# Tuning a helical minibinder against an enterococcal PTS subunit IIA

An arginine stands out in the middle of this site, its long, charged side chain rising one helical turn from a pair of glycines. Hydrophobic patches lie on either side, bordered by glutamates at one end and lysines at the other. The target is the PTS lactose/cellobiose transporter subunit IIA from an unclassified Enterococcus, and the 68-residue binder meets it with two helices and their connecting loop.

Target sequence: MDKEVISEEQVIMGIIINGGDARSKAIKAIQKAKSSDFEIANELLKECKESLCKAHNVQTELIQEEIRRTDTVSYTHLDVYKRQIYL

Starting binder: MSPSARRKLLEIFLENGPPDLEELLEELKELGNGNEELIEELEEVIDEYKELSERFKRILRAEEEEEQ

All structures and binding outcomes here come from computation, with nothing measured at the bench. Substitutions are always in the binder, and each mutant is built on and compared with the current lead, initially the starting binder.

## Glu41Lys and Val45His

This helix 2 pair is predicted to weaken binding. In the lead, Glu41 forms a salt bridge with target Lys49, while Val45 nestles among target Leu45, Cys48, Lys49 and Leu52. The mutant cannot be placed reliably, so charge repulsion and a poorly fitting histidine are only plausible explanations.

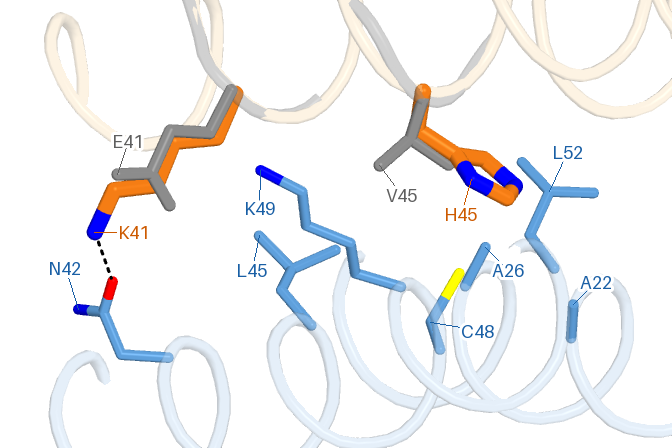
Glu41Lys and Val45His near target Leu45, Cys48 and Lys49, with old side chains gray, new ones orange and target residues blue. These views use one predicted model apiece and draw its polar contacts as dashes; the text goes by what most predictions agree on, which may be fewer bonds.

## Arg6Met and Phe13Tyr

Predicted affinity is about the same with these helix 1 substitutions, so the lead stands. Met6 gives up a salt bridge to target Glu9 but reaches target Ile12 and Met13. Tyr13 adds hydrogen bonds to the backbone of target Gly19 and Gly20. The gains and losses may cancel.

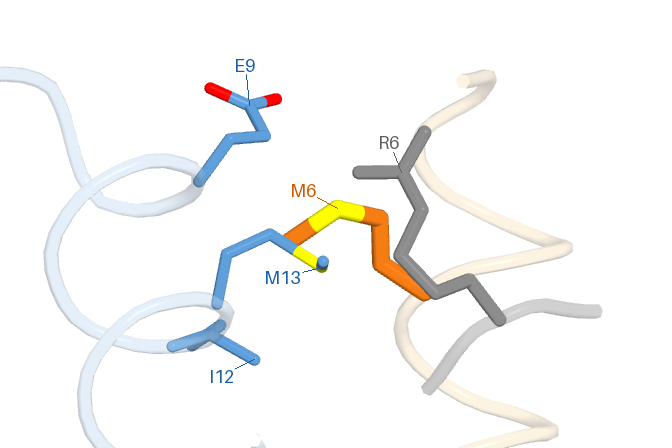
Arg6Met beside target Glu9, Ile12 and Met13.

## Leu28Glu and Asn35His

Together these are predicted to weaken binding greatly. Leu28, on helix 1, normally lies against target Ile30, Ala33 and Lys34, and the loop's Asn35 against target Phe38. No dependable model of the mutant complex emerges. Burying a carboxylate in a greasy patch is a likely cost, though His35 may contribute.

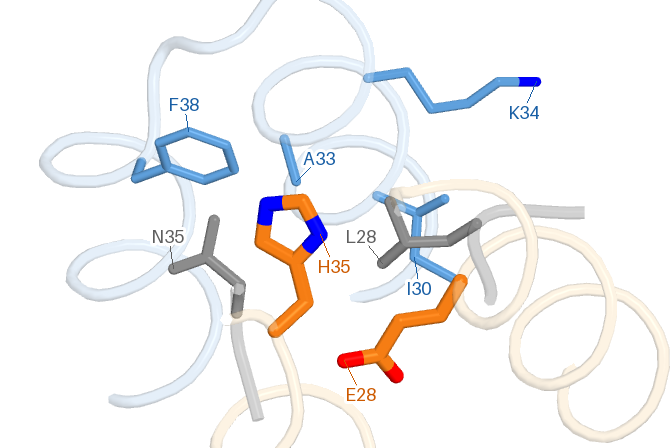
Leu28Glu and Asn35His with target Ile30, Ala33, Lys34 and Phe38.

## Leu31Tyr and Tyr49Ser

Predicted affinity is lower for this mutant. In the lead, Leu31 on helix 1 touches target Lys34, and Tyr49 on helix 2 spans target Gly19, Arg23 and Leu52. Serine probably cannot fill the space over the glycine, but the mutant's placement is uncertain and either substitution could be responsible.

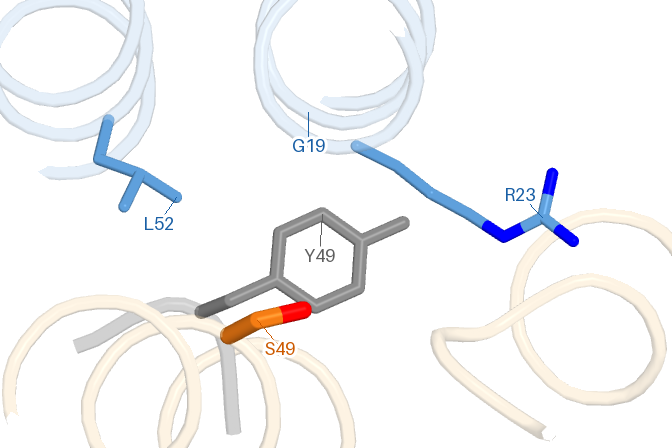
Tyr49Ser facing target Gly19, Arg23 and Leu52.

## Leu52Tyr and Arg55His

These helix 2 substitutions leave predicted binding essentially unchanged and are not kept. Both original residues contact target Gln59. Tyr52 trades that contact for target Ile15 and Leu52, while His55 adds a hydrogen bond to Gln59, apparently an even exchange.

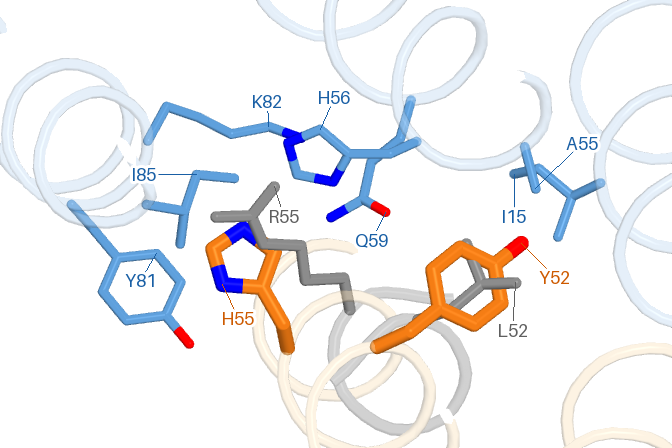
Leu52Tyr and Arg55His near target Ile15, Ala55, His56 and Gln59.

## Leu52Met and Phe56Tyr

Predicted affinity holds level, and the lead stays. Met52 keeps the leucine's contacts and adds target Leu52 and His56. A turn further along, Tyr56 leaves the phenylalanine's patch of target Ile12, Ile15 and Ile16, perhaps because its hydroxyl suits that nonpolar surface poorly.

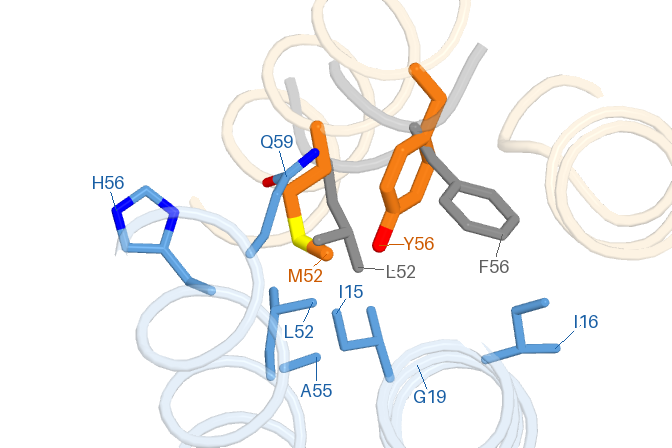
Leu52Met and Phe56Tyr with target Ile15, Ile16, Leu52, His56 and Gln59.

## Glu63Lys

This single substitution is predicted to strengthen binding. Glu63, late in helix 2, sits close to the similarly charged target Glu8, whereas lysine forms a salt bridge with it. Turning repulsion into attraction is the likely benefit, and the mutant becomes the current lead.

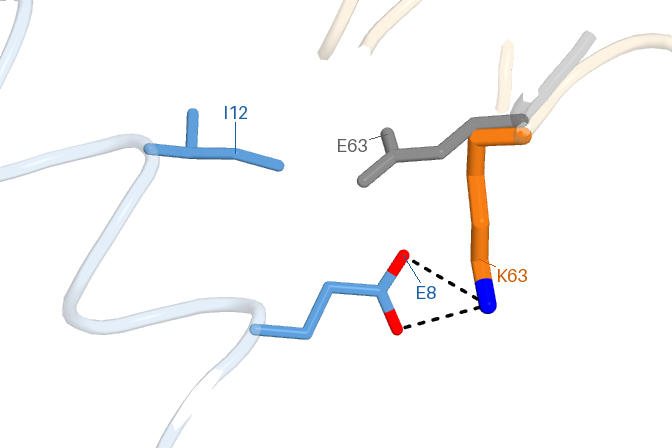
Glu63Lys beside target Glu8 and Ile12.

## Arg55Gly and Phe56Met

Predicted affinity is higher, and both substitutions join the lead. Arg55 only grazes the target by this stage, so glycine sacrifices little contact. Met56 lies against target Ile15 and Gln59, where phenylalanine met Ile12 and Ile15, and binder Ile59 settles onto target Leu62. Less bulk may let the helix seat better, but neither substitution can take the credit alone.

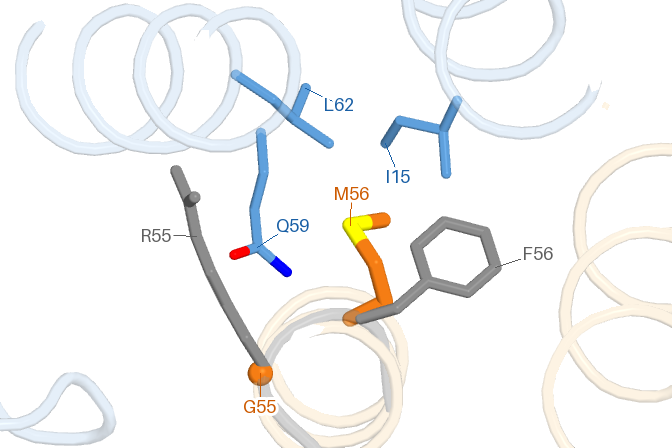
Arg55Gly and Phe56Met near target Ile15, Gln59 and Leu62, with the old binder overlaid on the new pose.

## Leu42Val and Met56Thr

This helix 2 pair makes no real difference to predicted binding and is dropped. Valine still reaches target Ile30 and Leu45, as leucine does. Thr56 exchanges the methionine's packing for a hydrogen bond to target Gln59, which may compensate.

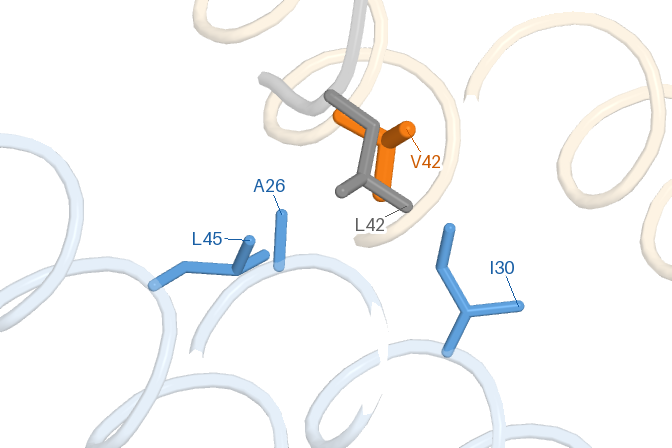
Leu42Val against target Ala26, Ile30 and Leu45.

## Leu25Phe and Glu44Val

Predicted affinity stays much the same, as does the lead's overall surface in contact at these two positions. Either residue at 25, on helix 1, only brushes target Ile30, and neither residue at 44, on helix 2, has a lasting partner. Both positions seem peripheral, and the pair is not kept.

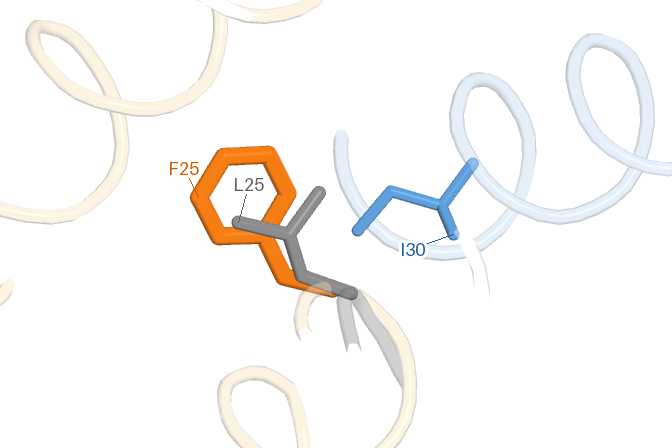
Leu25Phe near target Ile30.

## Asp20Glu and Leu24Glu

These helix 1 substitutions are predicted to strengthen binding and are carried forward. Glu20 keeps the aspartate's salt bridge to target Arg23 and, being longer, also reaches target Ile27. Glu24 preserves the leucine's packing against target Ile27 and Ile30 while adding a salt bridge to Lys34. Glutamate can apparently replace leucine where its carbon stem covers the patch and its tip finds a positive charge, though the two effects are not separated.

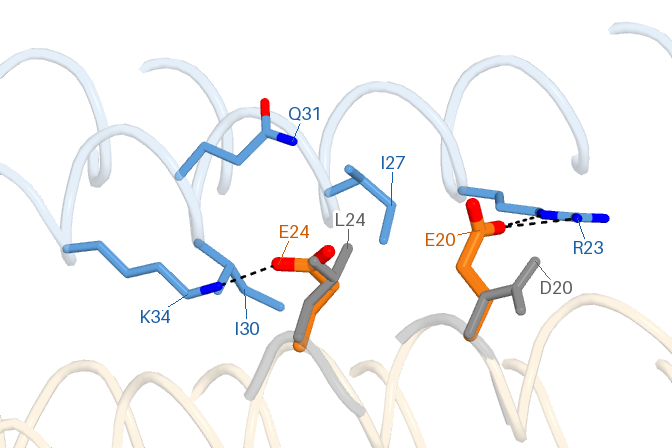
Asp20Glu and Leu24Glu with target Arg23, Ile27, Ile30 and Lys34.

## Leu31Gln and Tyr49His

Predicted affinity is much lower here. Gln31 retains the contact with target Lys34, but His49 touches only target Arg23, losing Gly19 and Leu52. The smaller, more polar ring is the likelier culprit, although binder Arg7 also loses its salt bridge to target Glu8.

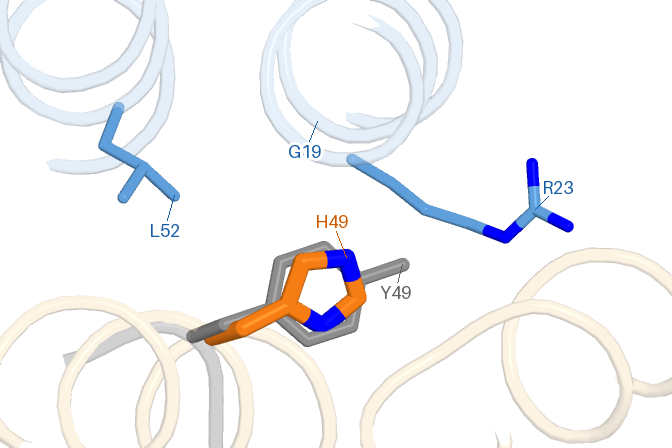
Tyr49His beside target Gly19, Arg23 and Leu52.

## Glu54Arg

Reversing this charge has no appreciable effect on predicted binding, and the lead is retained. Neither side chain at this helix 2 position engages the target consistently, presumably leaving the charge with little to act on.

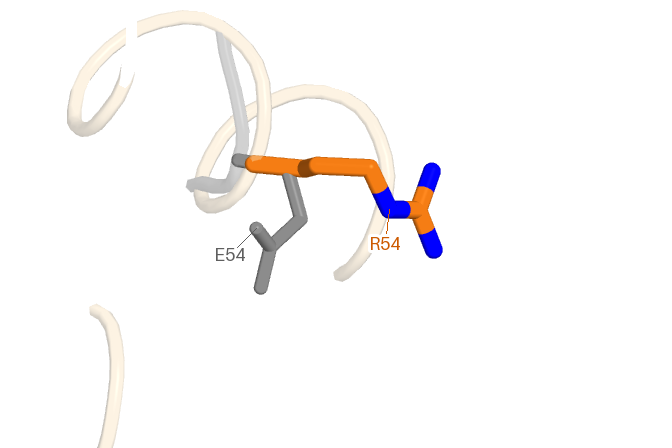
Glu54Arg, with no target residue close enough to draw.

## Leu10Arg and Tyr49Phe

This pair is predicted to weaken binding sharply. Leu10, on helix 1, rests on target Ile12, Ile15 and Ile16, while arginine finds no stable contact. Phe49 keeps target Arg23 and Leu52 but loses Gly19. Either loss could matter.

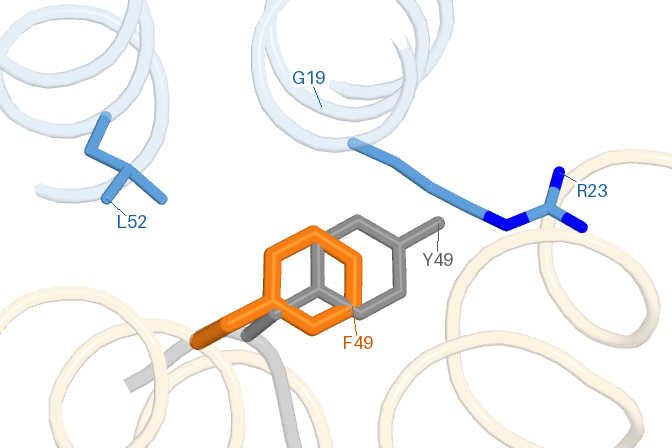
Tyr49Phe with target Gly19, Arg23 and Leu52.

## Leu10Arg

Alone, Leu10Arg also gives much lower predicted affinity. It again abandons the isoleucine patch, and neighboring binder Arg6 and Arg7 lose contacts, suggesting that helix 1 shifts to avoid burying the charge. This could account for the previous result, leaving the value of the Tyr49 hydroxyl unresolved.

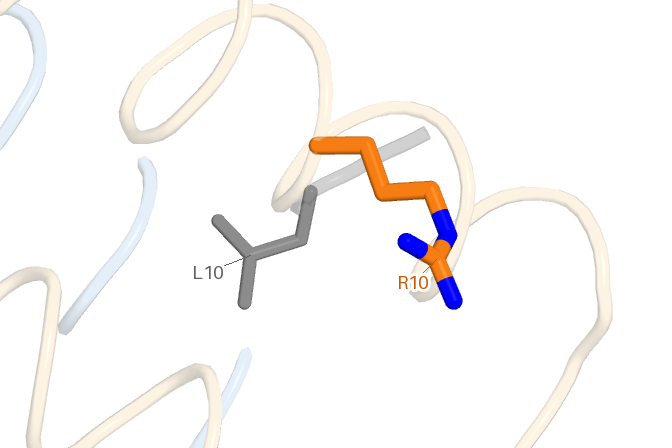
Leu10Arg, with the old binder overlaid on the new pose and no target residue near enough to draw.

## Asn16Asp and Leu21Ala

A large drop in predicted affinity follows these helix 1 substitutions. Position 16 only skims target Arg23 before and after. Leu21 fits against target Ala26 and Ile27, whereas alanine hardly reaches the surface, so lost hydrophobic packing is the more obvious suspect.

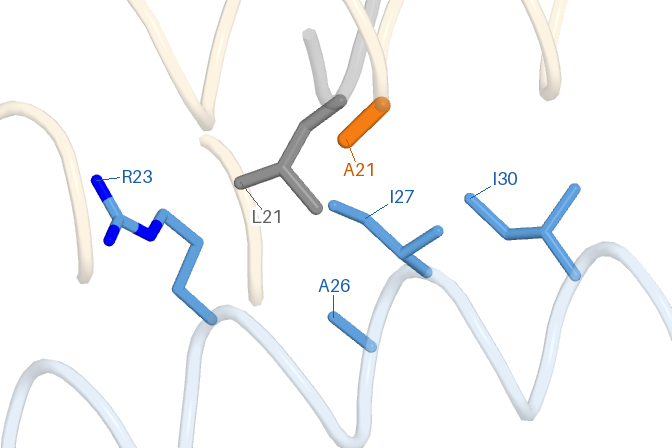
Leu21Ala near target Arg23, Ala26, Ile27 and Ile30.

## Lys63Tyr

Tyrosine here is predicted to weaken binding. In the current lead, Lys63 forms salt bridges with target Glu8 and Glu66, despite lying near target Arg69. Tyrosine touches both glutamates and target Leu62, and hydrogen-bonds to Glu66, but makes no ion pair. With lysine outperforming both glutamate and tyrosine, positive charge appears to be what counts.

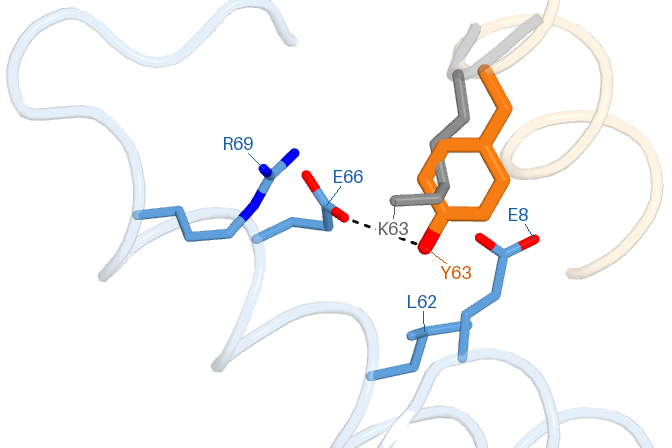
Lys63Tyr among target Glu8, Leu62, Glu66 and Arg69.

## Gly17Asp and Gly55Leu

Replacing these glycines is predicted to weaken binding substantially. Position 17, on helix 1, remains in marginal contact with target Arg23, and Leu55 actually gains packing against target Gln59. Those contacts do not explain the result, though losses at binder Arg6 and Arg7 hint at a wider shift.

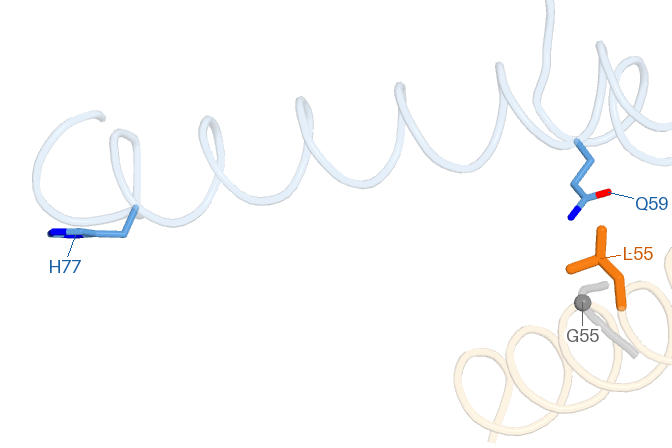
Gly55Leu beside target Gln59 and His77.

## The resulting binder

The best design carries Asp20Glu, Leu24Glu, Arg55Gly, Phe56Met and Glu63Lys. Its predicted affinity is far higher than the starting binder's, and its interface is modelled with confidence.

Final binder: MSPSARRKLLEIFLENGPPELEEELEELKELGNGNEELIEELEEVIDEYKELSEGMKRILRAKEEEEQ

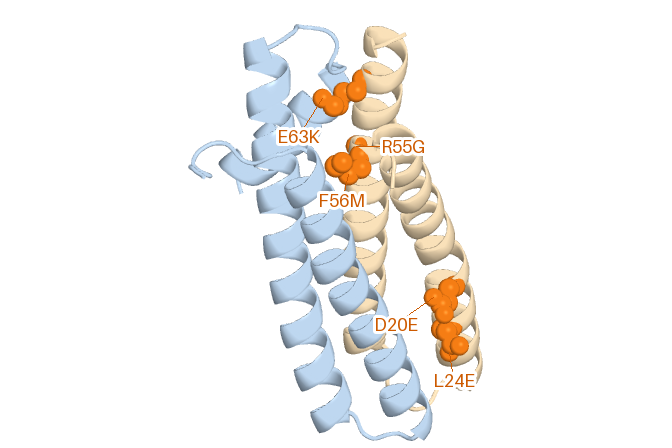
The whole final complex, with the target pale blue, the binder pale orange and side chains that differ from the start as orange spheres.

## What this target wants

The predictions favor a hydrophobic core: binder Leu10 on the target's Ile12, Ile15 and Ile16, Leu21 on its Ala26 and Ile27, Leu28 on its Ile30 and Ala33, and a compact Val45 beside its Cys48. A large aromatic ring at binder position 49 appears to suit the space by target Gly19 and Arg23. Of these positions, only 10 is tested alone.

Around that core, they favor complementary charges, with binder Glu20, Glu24 and Glu41 facing target Arg23, Lys34 and Lys49, and binder Lys63 between target Glu8 and Glu66. Binder positions 52 and 56 accept several side chains, with Met56 favored alongside Gly55, while 25, 44 and 54 seem to matter little.

The models argue against putting charge into the core, shrinking binder Leu21 or Tyr49, facing like charges across the interface, or introducing Gly17Asp and Gly55Leu together.